# A nanobody interface on ribosomal RNA small subunit methyltransferase D

The target is ribosomal RNA small subunit methyltransferase D from Actinomycetota, possibly one domain of the full protein. The site is made largely of loops, bordered by the end of a helix and several strands. The binder is a nanobody (VHH) of 112 residues.

Target sequence: MRIVAGQWRGRRIVAPPGRDTRPTSDRVREALFSILGPLDGTAVLDLFAGSGALALEALSRGAARAVLVERAPAALKAIRANLEALGASAEVRARDVRAFVRDASAAGGPYDLVFLDPPYRDAAGLGPALELAPLLADSGRVVSETDRRAPLALPALEVTDERRYGDTMIRIHTLP

Starting nanobody: EVQLVESGGGLVQAGGSLRLSCVASGITISNHLMAWYRQPPGNERDWVATIGRDYTRYADSVKGRFTVSRDNAKNTLYLQMNSLEPEDTATYYCWDQKHNIWGQGTLVTVSS

In silico complex, binder last:
Amino acid sequence: MRIVAGQWRGRRIVAPPGRDTRPTSDRVREALFSILGPLDGTAVLDLFAGSGALALEALSRGAARAVLVERAPAALKAIRANLEALGASAEVRARDVRAFVRDASAAGGPYDLVFLDPPYRDAAGLGPALELAPLLADSGRVVSETDRRAPLALPALEVTDERRYGDTMIRIHTLP
Amino acid sequence: EVQLVESGGGLVQAGGSLRLSCVASGITISNHLMAWYRQPPGNERDWVATIGRDYTRYADSVKGRFTVSRDNAKNTLYLQMNSLEPEDTATYYCWDQKHNIWGQGTLVTVSS
């Protein structure tokens, strides 16, 4: 997989071996970031970061900072390798996502953009458990990427855009 | 319909100052994440500054010289540009994140 646009356009990034999530295609990432518009100067949070692909794409496109939350050792190794290879700077939190979100005062917010791309095995019951509103800036957006048959609802946020790309459902959630 | 209209561009000598305006209609901009971008002649659009409800951020090339601000009563975004350099020559655009819309741009020319 590779970065689609920005300062690292065309650069390859590594994925952790044995990841149970489907990779988002370069085409779907391009479509998503087109919907989001410019990201210069934004603060980005990547929950379930995996390889860090979404946060790295945002940083490539001008995001001012990113925080990547991941607990799997193989994924953390991939994130650090990718940051090193790109010469990129980001904060990596080796934490469970639910625990990270519960500790909002330590989460380093507010965030303008939050990615939520959980592995399929972790997706059940996740939406109601995540209180994301305290982490968001007023204009903050949460992007959820799920199977089209099981889209996420986040009870404190409203869905303001919804797009389908094959078996993938992408929702953008904002404060009411 | 939501509309953004920039004004205040013009010709100025190096070291001078200008204030650009971006008037919004059809929305109240008081809490929106908004930004200024510029496109130098023959080049890609570059980020200049971002304003949210309670913060601002600036590109390194303009930090300390440019100030972004917002006047809620006039529904207007501003860019105060001081200590202008020839490298600041560009068409300046405002952008509203919520609606993903751009103004038409206003040309700033800085002569030496």
């Amino acid at each position: 997989m590779r970065i689609v646009a920005g300062q690292w356009r065309g650069r390859r990034i590594v994925a952790p071996p044995g990841r149970d999530t489907r990779p988002t295609s370069d085409r779907v990432r391009e479509a998503l970031f087109s919907i989001l518009g410019p990201l210069d100067g934004t603060a980005v949070l990547d929950l379930f970061a995996g390889s860090g692909a979404l946060a790295l794409e945002a940083l490539s496109r001008g995001a001012a900072r990113a925080v990547l939350v991941e607990r799997a050792p193989a994924a953390l190794k991939a994130i650090r390798a990718n940051l090193e290879a790109l010469g990129a700077s980001a904060e990596v939190r080796a934490r469970d996502v639910r625990a990270f979100v519960r500790d909002a005062s330590a989460a380093g917010g507010p965030y303008d953009l939050v990615f939520l791309d959980p592995p399929y095995r972790d997706a059940a019951g996740l939406g109601p458990a995540l209180e994301l509103a305290p982490l968001l800036a007023d204009s903050g957006r949460v992007v959820s990427e799920t199977d089209r048959r099981a889209p996420l609802a986040l009870p404190a946020l409203e869905v303001t855009d919804e797009r389908r790309y094959g078996d993938t459902m992408i929702r953008i959630h904002t404060l009411p | 319909e939501v509309q953004l209209v920039e004004s205040g561009g013009g010709l100025v000598q190096a070291g001078g100052s200008l204030r650009l305006s971006c008037v919004a209609s059809g929305i109240t901009i008081s809490n929106h994440l908004m930004a200024w971008y510029r496109q130098p002649p023959g080049n890609e659009r570059d980020w200049v500054a971002t304003i949210g409800r309670d913060y601002t951020r600036y590109a390194d090339s303009v930090k300390g010289r440019f100030t972004v601000s917002r006047d809620n009563a006039k529904n207007t975004l501003y860019l105060q540009m001081n200590s202008l350099e020839p490298e600041d020559t560009a068409t300046y655009y405002c952008w509203d994140q919520k609606h993903n819309i751009w103004g038409q741009g206003t040309l700033v020319t800085v002569s030496s």

Numbering runs sequentially along each chain and follows no antibody scheme. All structures and binding effects here are computed estimates, and none has been tested by experiment.

At the start, the nanobody's CDR1 hydrogen bonds to target Ser139, and CDR2 reaches target Gly41, Asp112 and Asp138. CDR3 meets target Gly37, Pro38, Ser139 and Arg141, while framework residues Tyr37, Trp47 and Trp102 lie along the target loop from Pro38 to Gly41. Each step mutates the working design, the best nanobody so far, and is compared with it.

## CDR2 and the target's aspartates

Step 1 changes arginine 53 to phenylalanine, and the predicted effect is to weaken binding. Arg53 in CDR2 packs against target Asp138 and forms a salt bridge with it. The phenyl ring keeps the packing but offers the carboxylate no charge. Nearby, the binder's Arg57 loses its salt bridge to target Asp112, and new packing elsewhere apparently fails to compensate. Arg53 stays.

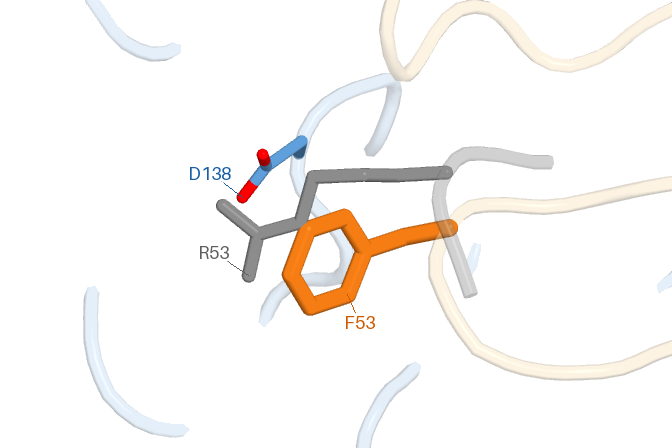
Arginine 53 to phenylalanine beside target Asp138, with the old side chain gray, the new one orange and target residues blue. In every panel, a dashed line is a polar contact in that particular model; the discussion ignores those that don't recur across predictions.

In step 2, under arginine 57 to serine, the interface is expected to become much weaker. Arg57, also in CDR2, packs on target Gly41, hydrogen bonds to its backbone and pairs with target Asp112. Serine is probably too short to span these partners, though the variant yields no reliable pose in which to check. The mutation is dropped.

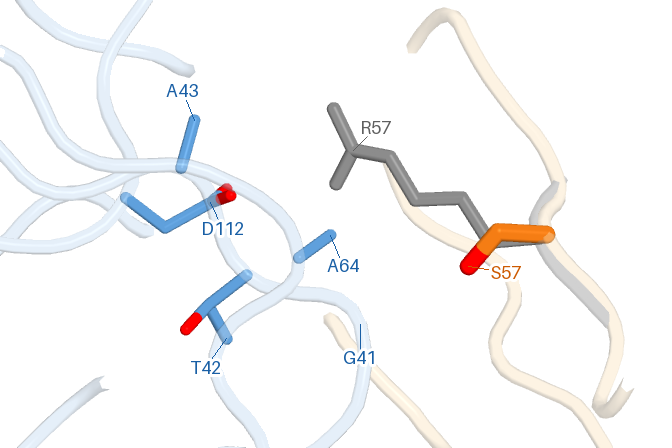
Arginine 57 to serine, laid onto the earlier design's pose, near target Gly41, Ala64 and Asp112.

If step 3 instead takes arginine 57 to asparagine, predicted binding goes down. The amide preserves both the packing and the backbone hydrogen bond at target Gly41, which may be why it costs less than serine. The salt bridge to target Asp112 is gone, however, and the binder's Trp95 slips off target Gly37. Arg57 is retained.

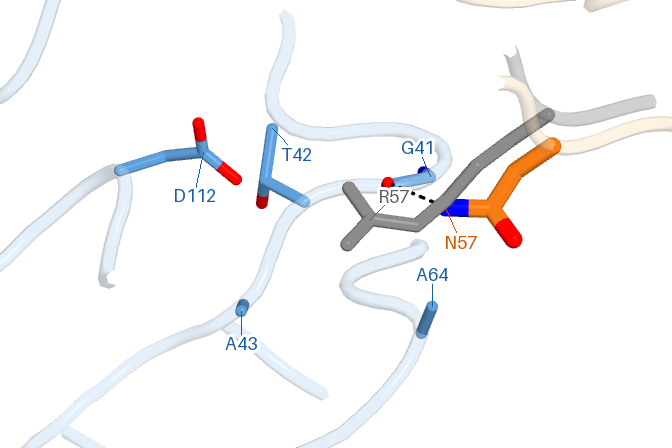
Arginine 57 to asparagine near target Gly41, Ala64 and Asp112.

Modelled binding with arginine 53 to valine, step 4, worsens. Valine still packs on target Asp138, and the salt bridge is the only contact lost. A small and a large nonpolar side chain have now both fallen short, which points to the charge as the useful feature. The starting sequence remains the working design.

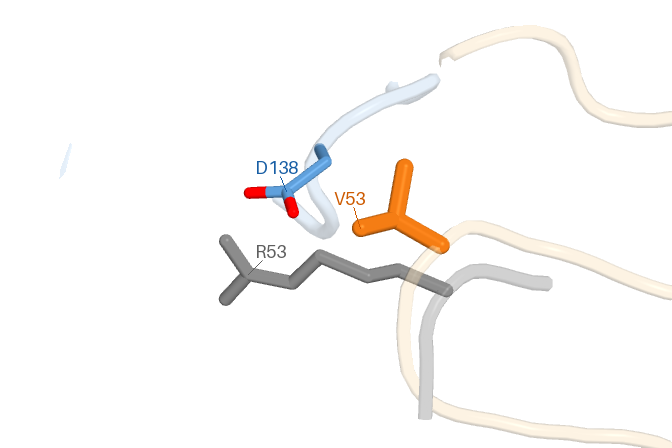
Arginine 53 to valine beside target Asp138.

## The three CDRs across the site

Step 5 changes leucine 33 to valine, which is predicted to weaken binding greatly. Leu33 in CDR1 packs on target Ser139 and hydrogen bonds to it through the backbone. Valine is shorter and branches closer to the main chain, so it may fit this spot poorly, but the variant has no dependable pose to confirm that. Leu33 stays.

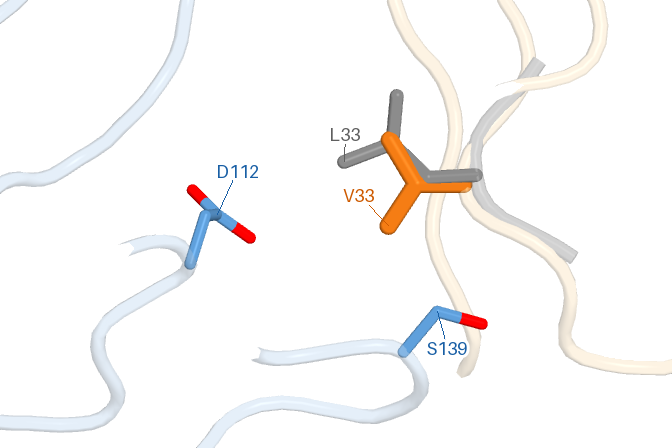
Leucine 33 to valine near target Asp112 and Ser139.

Under asparagine 100 to methionine, step 6, the computed interface becomes stronger. Asn100 in CDR3 only grazes target Ser34, Ile35, Gly37 and Pro38, whereas methionine packs on Leu36 at the end of the target helix. A flexible nonpolar chain plausibly suits that leucine better than a short amide does, even though the binder's Trp95 loses contact with target Gly37. Met100 enters the working design.

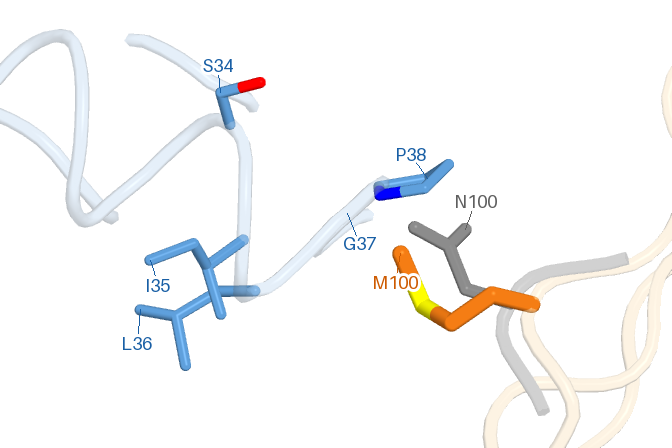
Asparagine 100 to methionine beside target Ser34 through Pro38.

When step 7 takes histidine 32 to arginine, predicted binding falls sharply. Either side chain at this CDR1 position merely brushes target Ser139. The one loss is elsewhere, in the hydrogen bond from the binder's Arg57 to the backbone of target Gly41, and the contacts do not explain so large a drop. The mutation is set aside.

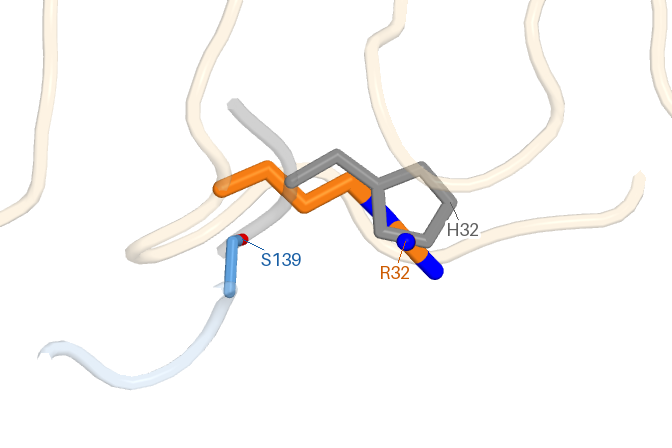
Histidine 32 to arginine near target Ser139.

Binding with threonine 50 to aspartate, step 8, is expected to worsen greatly. Thr50 in CDR2 hydrogen bonds to the backbone of target Asp40. No convincing pose emerges for the variant, but aspartate would replace a hydroxyl donor with a negative charge next to an acidic residue, a likely mismatch. Thr50 is kept.

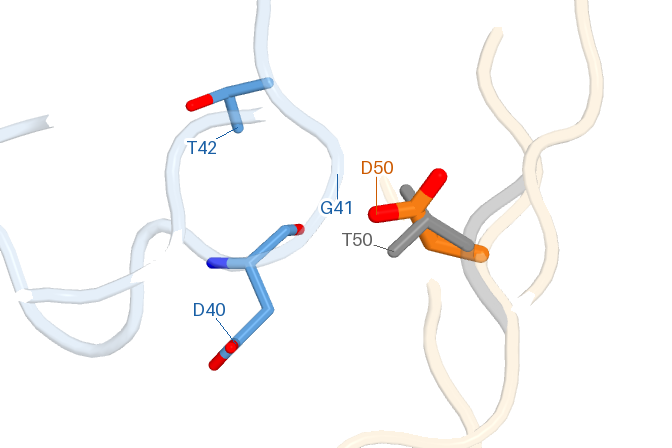
Threonine 50 to aspartate, laid onto the earlier design's pose, near target Asp40, Gly41 and Thr42.

Step 9 combines histidine 32 to arginine with glutamine 97 to phenylalanine, and the predicted effect is to strengthen binding. Gln97 in CDR3 hydrogen bonds to target Arg141 and the backbone of target Ser139. Phe97 instead packs on target Leu39 and Thr42, while making a backbone hydrogen bond with Arg141. The binder's Tyr37, Thr50 and Trp95 also gain contacts along the target loop from Gly37 to Gly41, and Arg53 stops packing on target Asp138.

Arg32 still hardly meets target Ser139 and did badly alone, so the gain probably comes from the ring finding nonpolar surface. Phe97 is not tried with His32, which leaves the role of Arg32 in the pair open. Both mutations are carried forward.

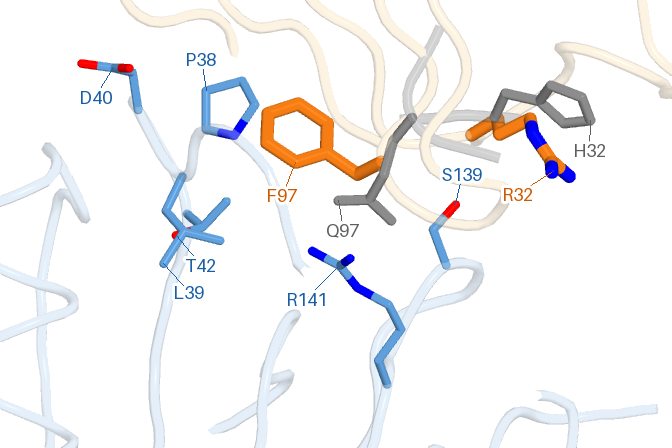
Glutamine 97 to phenylalanine and histidine 32 to arginine, with target Leu39, Thr42, Ser139 and Arg141.

## CDR3 packing and the CDR2 edge

In step 10, under methionine 100 to leucine, the modelled interface becomes much weaker. In the current working design, Met100 packs on target Ile35, Leu36 and Ile172. Leucine keeps the first two and misses Ile172, suggesting that the longer, unbranched chain is needed to cover the whole hydrophobic patch. Met100 stays.

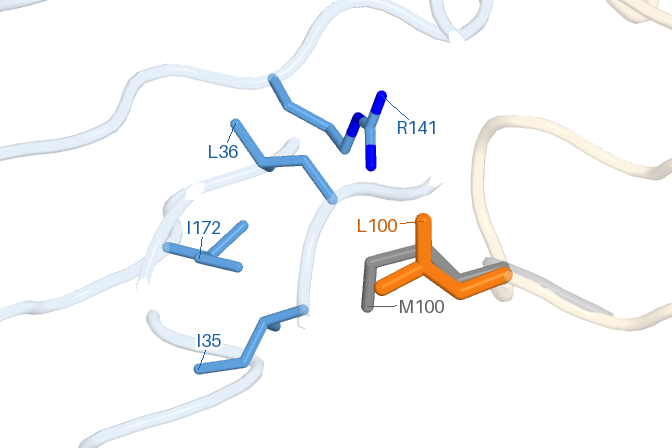
Methionine 100 to leucine among target Ile35, Leu36, Arg141 and Ile172.

If step 11 takes tyrosine 55 to isoleucine, predicted binding goes up. Tyr55 in CDR2 hydrogen bonds to target Asp112, while isoleucine gives up that bond and only skims target Gly41. The contacts do not account for the gain, though it suggests that this hydrogen bond is dispensable. Ile55 joins the working design.

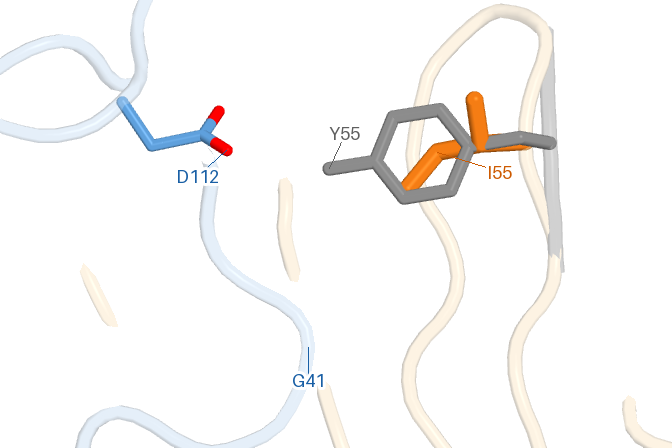
Tyrosine 55 to isoleucine near target Gly41 and Asp112.

Computed binding with arginine 53 to tyrosine, step 12, worsens. The salt bridge to target Asp138 is by now the only contact Arg53 makes. Tyrosine could in principle donate a hydrogen bond to the carboxylate, but it forms no lasting contact with the target. Arg53 is retained.

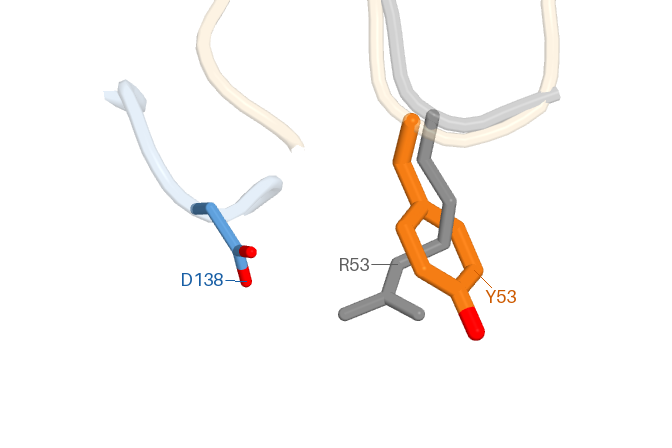
Arginine 53 to tyrosine beside target Asp138.

Step 13 changes tryptophan 95 to phenylalanine, which is expected to weaken binding greatly. Trp95 in CDR3 covers target Gly37 and Pro38, and the smaller ring reaches only Pro38. The binder's Phe97 also loses its hydrogen bond with target Arg141, and Lys98 no longer packs on target Ser139 and Thr174. Despite some new packing elsewhere, this suggests that the broad indole helps seat the rest of CDR3. Trp95 stays.

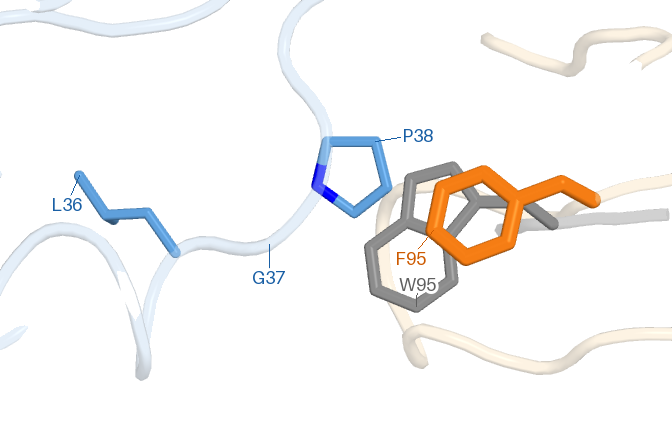
Tryptophan 95 to phenylalanine against target Leu36, Gly37 and Pro38.

Under arginine 53 to leucine, step 14, the predicted interface becomes weaker. Leucine forfeits the salt bridge to target Asp138 and finds no stable contact in its place. Aromatic or aliphatic, each neutral replacement here loses ground, consistent with a need for positive charge. The working design is unchanged.

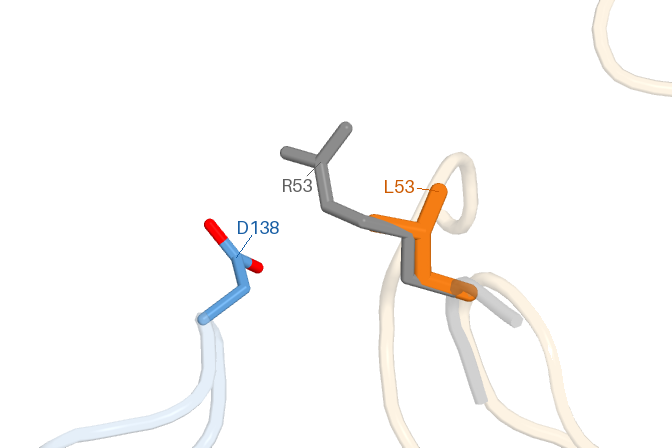
Arginine 53 to leucine beside target Asp138.

## The helix end and the surface around Ser139

When step 15 returns methionine 100 to asparagine, modelled binding goes down. Asparagine hydrogen bonds to the backbone of target Ile35 and packs on Leu36, but gives up the packing on Ile35 and Ile172. The binder's Phe97 also shifts off target Leu39 toward Asp112, Ser139 and Arg141. One hydrogen bond seems a poor exchange for this nonpolar contact, and Met100 is kept.

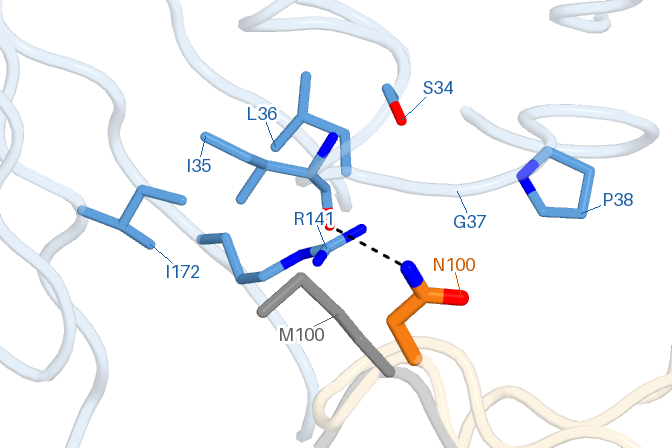
Methionine 100 to asparagine near target Ile35, Leu36 and Ile172.

Step 16 pairs leucine 33 to valine with arginine 57 to asparagine, and binding is predicted to worsen greatly. Valine keeps the backbone hydrogen bond to target Ser139 and packs there, but loses the packing Leu33 now has on target Asp112. Arg57 at this stage packs on target Gly41 and Ala64, close to the like charge of target Arg65. Asparagine removes that charge and hydrogen bonds to the Gly41 backbone, but loses the packing.

The binder's Phe97 also trades its hydrogen bond with target Arg141 for packing on Asp112 and Arg141. Each mutation was unfavorable alone in the starting design, so both may contribute, and neither is kept.

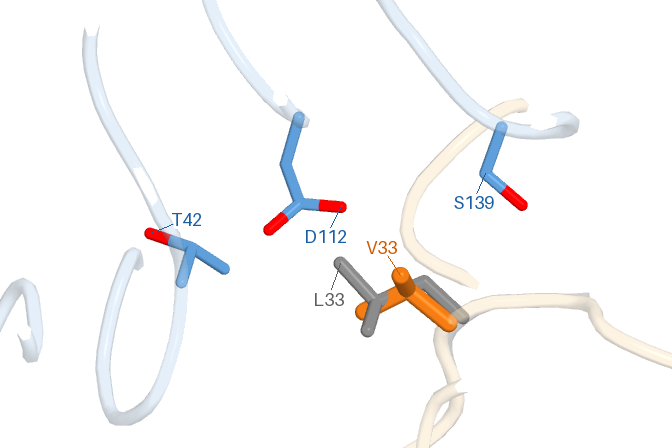
Leucine 33 to valine near target Thr42, Asp112 and Ser139.

Step 17 revisits methionine 100 to leucine, now with Ile55 in place, and the expected effect is to weaken binding. Of methionine's three target partners, Ile35, Leu36 and Ile172, leucine holds only Leu36. The penalty is milder than in step 10, which the contacts do not explain, but both times Ile172 goes unreached. Met100 remains.

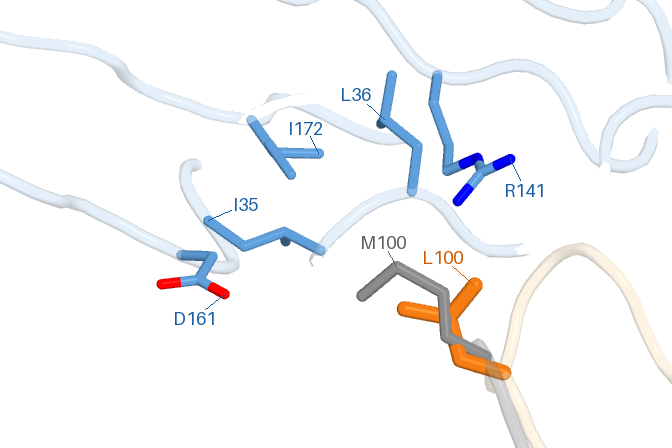
Methionine 100 to leucine among target Ile35, Leu36, Asp161 and Ile172.

In step 18, under phenylalanine 97 to arginine, the computed interface becomes much weaker. Phe97 packs on target Leu39 and Thr42 and makes a backbone hydrogen bond with target Arg141. Arginine would bring a positive charge to this partly nonpolar spot beside another arginine, a plausible cause, although the variant's pose is too uncertain to tell. Phe97 stays.

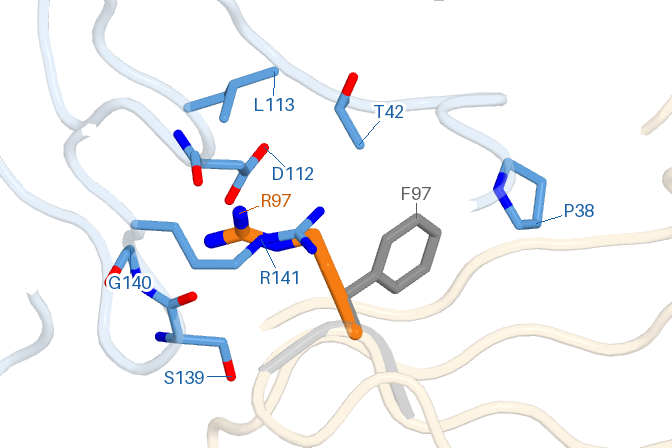
Phenylalanine 97 to arginine, laid onto the earlier design's pose, near target Thr42, Asp112, Ser139 and Arg141.

## The whole interface

The best design is the one reached at step 11. It carries histidine 32 to arginine, tyrosine 55 to isoleucine, glutamine 97 to phenylalanine and asparagine 100 to methionine. It is predicted to bind far better than the starting nanobody, and its interface is modelled with confidence.

Final nanobody: EVQLVESGGGLVQAGGSLRLSCVASGITISNRLMAWYRQPPGNERDWVATIGRDITRYADSVKGRFTVSRDNAKNTLYLQMNSLEPEDTATYYCWDFKHMIWGQGTLVTVSS

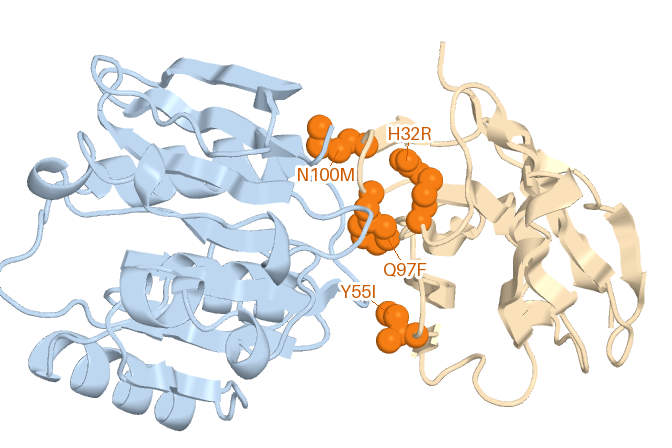
The final complex, with the target pale blue, the binder pale orange and side chains that differ from the start as orange spheres.

The predictions favor a CDR3 built for nonpolar packing. It has a broad tryptophan at 95 over target Gly37 and Pro38, a phenylalanine at 97 against target Leu39 and Thr42, and a long, flexible methionine at 100 across target Ile35, Leu36 and Ile172. The binder's Lys98 adds contacts with target Ser139, Thr174 and Leu175, and its framework aromatics Tyr37, Trp47 and Trp102 line target Pro38 and Asp40, though these four are never varied.

Around that core, the models prefer a positive charge at binder position 53 for target Asp138, a long arginine at 57 along target Gly41, threonine at 50 for the backbone of target Asp40, and leucine at 33 beside target Asp112 and Ser139. Isoleucine is favored over tyrosine at 55 for unclear reasons, and Arg32 is supported only alongside Phe97. The predictions argue against neutral residues at 53, shorter side chains at 33, 57, 95 or 100, a negative charge at 50 and a positive charge at 97.